Client: The target is an HTH merR-type domain-containing protein.

Target sequence: MSVFTIGALAKASGLTTPTIRYYEEIGLIPKARRSGSGQRYYEDADLSRLTFIRQCRDFGFGIEQVKVLLDLSISQDRDCIETRDIAQAHLAEVRQKLDELQALEKRLAAFVDRCNEACAGGPSCDCVIFRDLAEPKPRPCCGSSSGER

Starting minibinder: GPSPAELDARGDVFYDGLKELAREGRITEAELRVVVAKYYEKHPKEREQAEKTAALLGPRLVAVNLLYASAAAAVEAGGDPNNVEAEFRKLLQ

Predicted starting complex, target first:
């Protein structure tokens, strides 16, 4: 049976001490037990709970989703289908963001390709690239003139 | 020198005392920010971590960070945990 101070718990869980205090204040974890001297102490169950919370946050779940998932993880009365549904909805959100990033990647790649074609052997086009990103309609990256080295 | 557990215990006392003083209006957020700014000058990596976690977890963590860093400053200064307000006033000046 391990007993932790808040600093030791932070180190073991990979969280910061202020984060642990915040999680206590919002009710994500129970308030710390106090020793006879009034010092906060924590046990192995607290480390397990914080590790679970950290892993959920690593998947990108918001704090309210983590509260629900934590309640489900310790419930004997609730259906694991609820956990599946939360995870599926989150996966759909992640896929949407992935699609958005993929679309951005394609647009940027096409923009760079256009710049490379227009600027072959020419001076740097850093100001043209910057202006194109700032305007509703892209301009050509560089003029048609060529120059080598 | 003091053990990590002893430093944690002092930090707990200062944190809880500063939180209560702030709740009572006896110290202000602006005063906490002055103390914390001085502390972060000596601990720039702690400042960076505090900003990163507040960006991830929201503005309510900012208040917790201010109290925590102020408590850490008091512990670093060797402050007497029986006189939280007086020790904070020393750091503020």

Consultant: All the structures and outcomes here are computed predictions, untested by experiment.

Client: The first step is Y68D, at a tyrosine resting against the target's T17 and P18. How is binding affected?

Consultant: Positively, and by a large predicted margin. D68 keeps the P18 contact and forms a salt bridge with target R21, while the binder's R60 and N65 settle against target Y22 and P18, respectively. Pairing with the arginine probably explains much of the gain. This becomes the parent sequence.

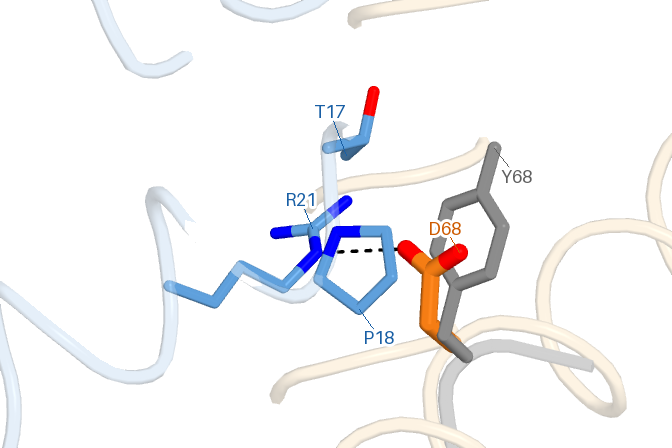
Y68D is shown with the old side chain in gray, the new one in orange, and target T17, P18 and R21 in blue. These views use one predicted model apiece and draw its polar contacts as dashes; the text goes by what most predictions agree on, which may be fewer bonds.

Client: Binder A9 lies against target Q39, and V13 grazes target S37. Could A9F+V13P weaken the interaction?

Consultant: Yes, a severe weakening is predicted, with no reliable bound arrangement. Proline may disrupt helix 1, or phenylalanine may crowd the target's loop, but their effects can't be separated. The parent sequence stays.

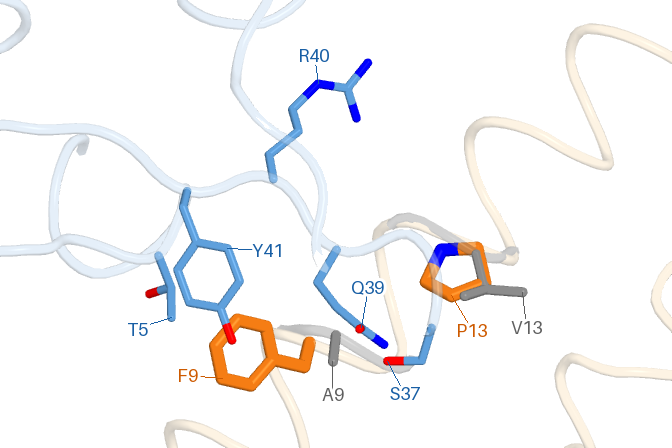
A9F+V13P is shown with target T5, S37, Q39, R40 and Y41.

Client: In helix 4, V64 touches the target's P18 and Y22. True or false: relative to the parent sequence, V64N would favor binding.

Consultant: False; it is predicted to disfavor binding, so valine stays. N64 keeps both contacts and adds a hydrogen bond to target E25. That bond may not repay the cost of taking a polar amide out of water.

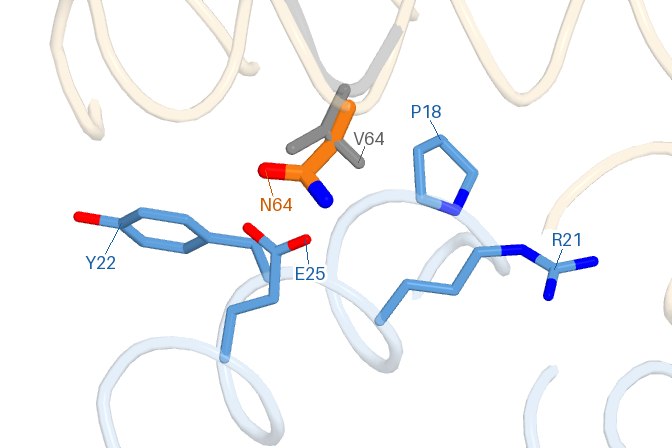
V64N is shown with target P18, R21, Y22 and E25.

Client: Binder Q49 contacts target T16, and R60 contacts target Y22. What does Q49L+R60F do to binding?

Consultant: It sharply lowers predicted binding and is dropped. L49 still meets T16, and F60 spreads across target Y22, E25 and I26. Binder L57 gains contact with Y22, while N65 loses target P18. These contacts don't explain so large a decline.

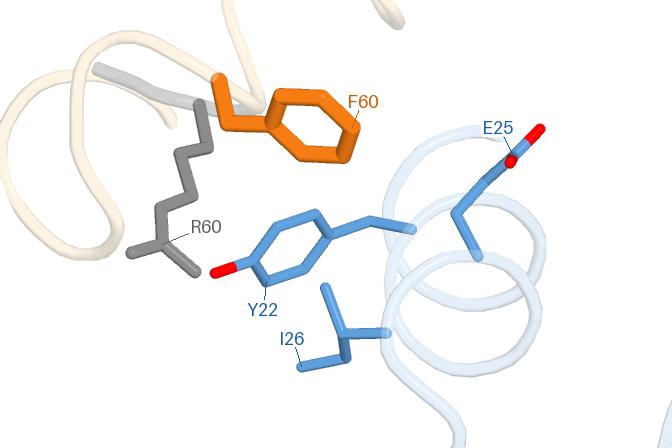
R60F is shown with target Y22, E25 and I26.

Client: Binder D12 forms salt bridges with target R21 and R40 and a hydrogen bond to the R40 backbone. Could D12N+R60E, which also replaces the arginine beside target Y22, weaken the interaction?

Consultant: Unlikely; predicted binding stays similar, and the parent sequence stands. N12 loses the salt bridges but hydrogen-bonds to R21 and still leans on R40. E60 adds a hydrogen bond to Y22, so a gain at one position may offset a loss at the other.

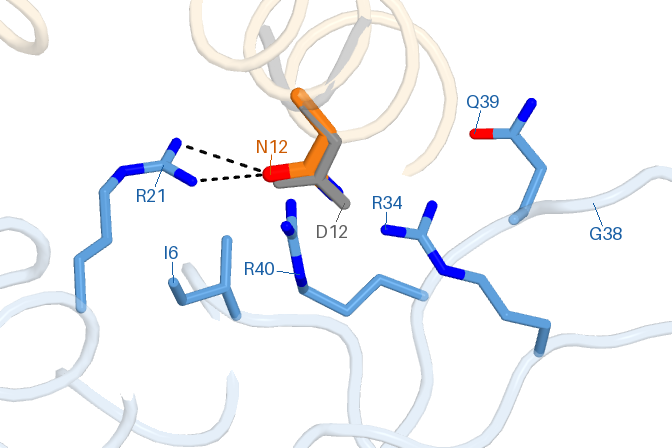
D12N is shown with target I6, R21, R34, G38, Q39 and R40.

Client: Y15, in helix 1, lies against target R21 and hydrogen-bonds to target E25. True or false: Y15F would favor binding.

Consultant: False; binding is expected to weaken, so tyrosine stays. F15 still meets R21 but has no hydroxyl to offer E25, which suggests that this hydrogen bond matters.

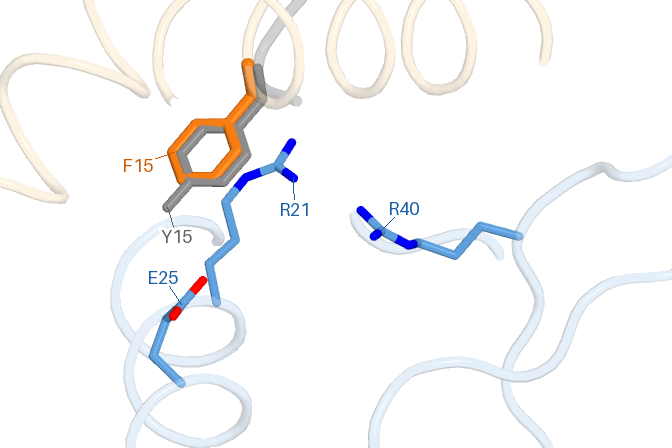
Y15F is shown with target R21, E25 and R40.

Client: L57, in helix 3, only brushes the target's T19, Y22, Y23 and R57. How is binding affected by L57Y?

Consultant: It isn't, really, in the predictions, and leucine stays. Y57 nestles against target Y22, Y23, R57 and I63, with hydrogen bonds to Y23 and R57. The extra contacts bring no clear benefit, and the structure doesn't reveal why.

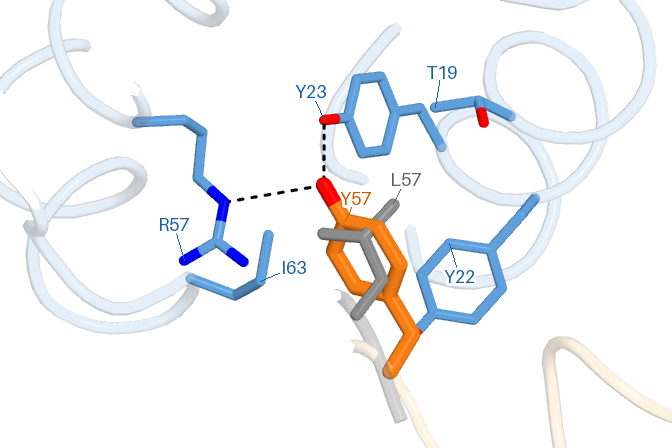
L57Y is shown with target T19, Y22, Y23, R57 and I63.

Client: Y15L+Q49L replaces the tyrosine touching target R21 and E25, and the glutamine beside target T16. Could it weaken the interaction?

Consultant: Yes, predicted binding falls steeply, and no dependable complex emerges. Losing the tyrosine's hydroxyl and ring is a plausible cause, given Y15F. However, Q49L also appears in another strongly disfavored pair, so it may contribute. Neither substitution is kept.

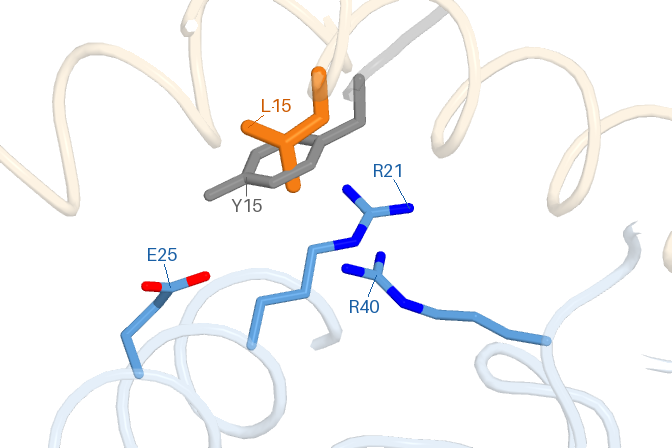
Y15L is shown with target R21, E25 and R40.

Client: Binder A9 meets target Q39, and V64 meets target P18 and Y22. True or false: A9D+V64R would favor binding.

Consultant: False; it is predicted to disfavor binding heavily, leaving the binder's placement uncertain. Both substitutions put a larger, charged group where a small nonpolar one fits, and either could disturb the interface. The parent sequence is unchanged.

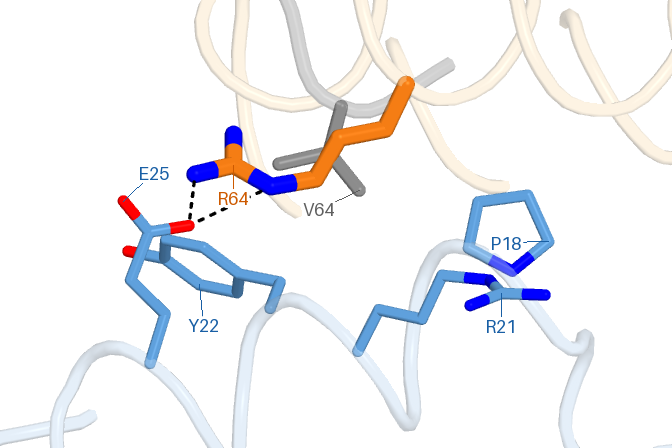
V64R is shown with target P18, R21, Y22 and E25.

Client: Binder L57 skims the target around Y22 and Y23, while D68 touches target P18 and pairs with R21. How does L57H+D68E affect binding?

Consultant: Hardly at all, as modelled, so it isn't carried forward. H57 rests on Y22 and Y23 and hydrogen-bonds to target R57. E68 keeps the P18 contact and the salt bridge, and reaches target T17. Either acid seems able to serve here.

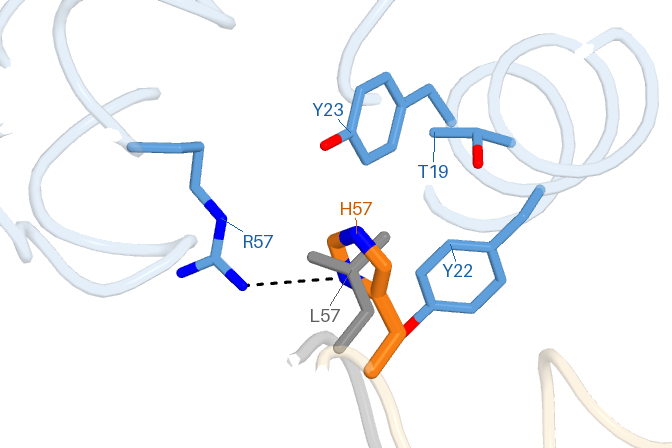
L57H is shown with target T19, Y22, Y23 and R57.

Client: Binder V13 just reaches target S37, and D16 forms salt bridges with target R34 and R40. Could V13Y+D16W weaken the interaction?

Consultant: Yes, weaker binding is predicted, and the pair is set aside. Y13 remains peripheral, while W16 lies against R40 with both salt bridges gone. Hydrogen bonds from binder A5 to target Q39 and from binder D12 to the R40 backbone also disappear. Lost charge pairing is the likely cause, though this step doesn't isolate it.

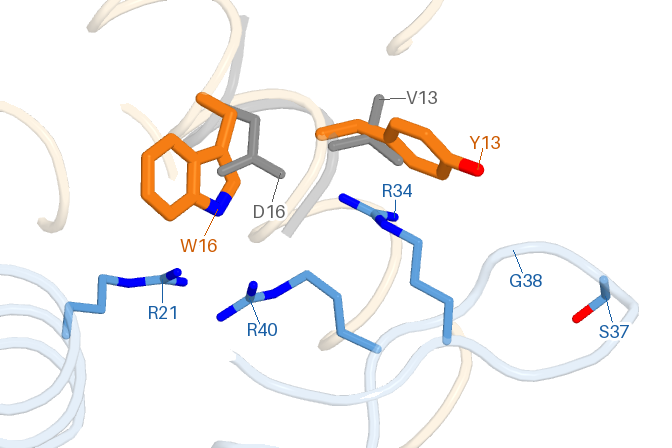
V13Y+D16W is shown with target R21, R34, S37, G38 and R40.

Client: Binder L57 makes only glancing contacts near target Y22, and R60 rests on that ring. True or false: L57Q+R60V would favor binding.

Consultant: True, according to the prediction, and this becomes the parent sequence. Q57 has no lasting contact, while V60 sits against target Y22 and E25. Binder V64 gains target R21 and E25, and binder D8 gains target I6, although some contacts with target T16 and P18 go. Compact valine may let helix 4 seat better, but the two substitutions come together.

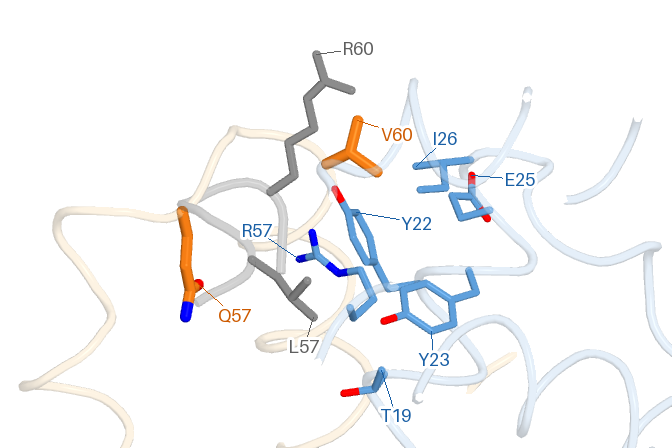
L57Q+R60V is shown with target T19, Y22, Y23, E25, I26 and R57.

Client: Binder Q57 is now largely free of the target, and L61 touches target Y22. How is binding affected by Q57L+L61F?

Consultant: Positively, as modelled, so both enter the parent sequence. The restored L57 meets Y22, F61 covers both Y22 and target P18, and binder N65 regains P18 as V64 leaves it. An aromatic ring suits proline and tyrosine surfaces, so better nonpolar packing from either or both substitutions is the likely reason.

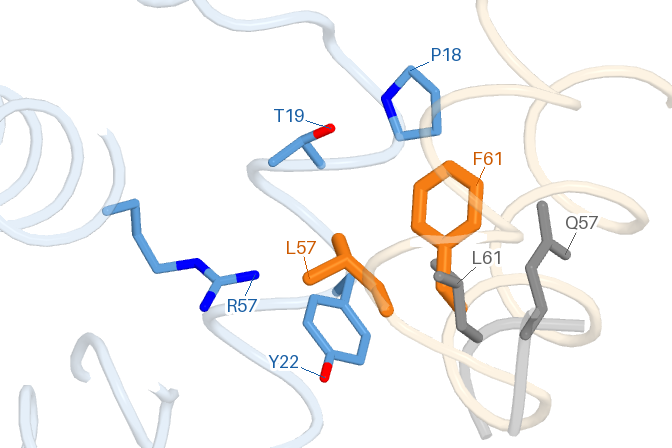
Q57L+L61F is shown with target P18, T19, Y22 and R57.

Client: Binder V64 now contacts target R21, Y22 and E25, while D68 lies against target P18 and pairs with R21. Could V64R+D68F weaken the interaction?

Consultant: Yes, a large loss is predicted, with no trustworthy binding geometry, so the pair is dropped. It removes an acid that partners R21 and puts a bulky positive group nearby. Both changes plausibly hurt, in line with earlier steps at these positions.

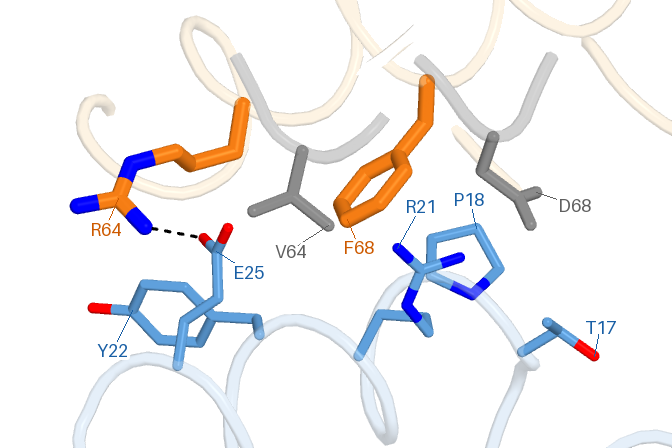
V64R+D68F is shown with target T17, P18, R21, Y22 and E25.

Client: Binder D16 pairs with target R34 and R40, and L56 grazes target R57. True or false: D16E+L56I would favor binding.

Consultant: False; predicted binding is essentially unaffected, and the parent sequence stays. E16 preserves both salt bridges and I56 remains at the margin, so conserving the chemistry probably accounts for the result.

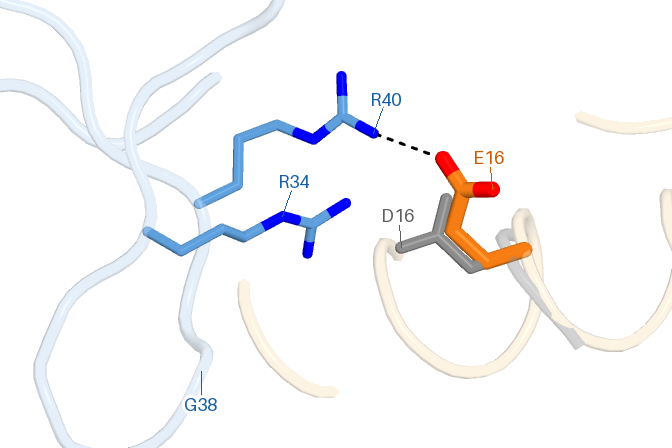
D16E is shown with target R34, G38 and R40.

Client: Which design comes out best overall?

Consultant: The one carrying Y68D+R60V+L61F, with position 57 back at leucine. Its predicted binding is far better than the start's, and its interface is modelled with confidence.

Final sequence: GPSPAELDARGDVFYDGLKELAREGRITEAELRVVVAKYYEKHPKEREQAEKTAALLGPVFVAVNLLDASAAAAVEAGGDPNNVEAEFRKLLQ

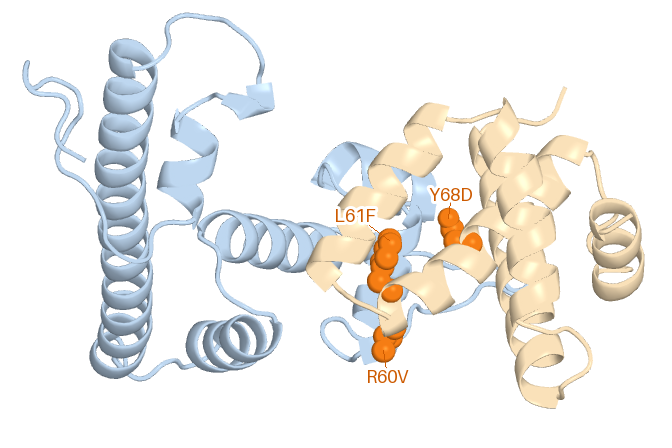
The whole final complex is shown with the target in pale blue, the binder in pale orange, and side chains that differ from the start as orange spheres.

Client: What does this target want from a binder?

Consultant: The predictions favor acids facing its arginines. Binder position 68 pairs with target R21, and position 16 with target R34 and R40; aspartate or glutamate appears acceptable at both. Binder D12 bridges R21 and R40, though asparagine is tolerated alongside R60E. Position 15 favors tyrosine, whose hydroxyl can reach target E25. Binder D8 and K19 also make polar contacts, but no step varies them.

Around target P18 and Y22, the predictions favor nonpolar side chains: valine at binder positions 60 and 64, with phenylalanine at 61 and leucine at the more permissive 57.

They disfavor asparagine at 64, aromatics in place of the acid at 68, and removal of the Y15 hydroxyl. Judging from paired substitutions only, be wary of arginine at 64, tryptophan at 16, proline in helix 1, bulk or charge at 9, leucine at 49 and phenylalanine at 60. Extra contacts alone don't ensure better predicted binding.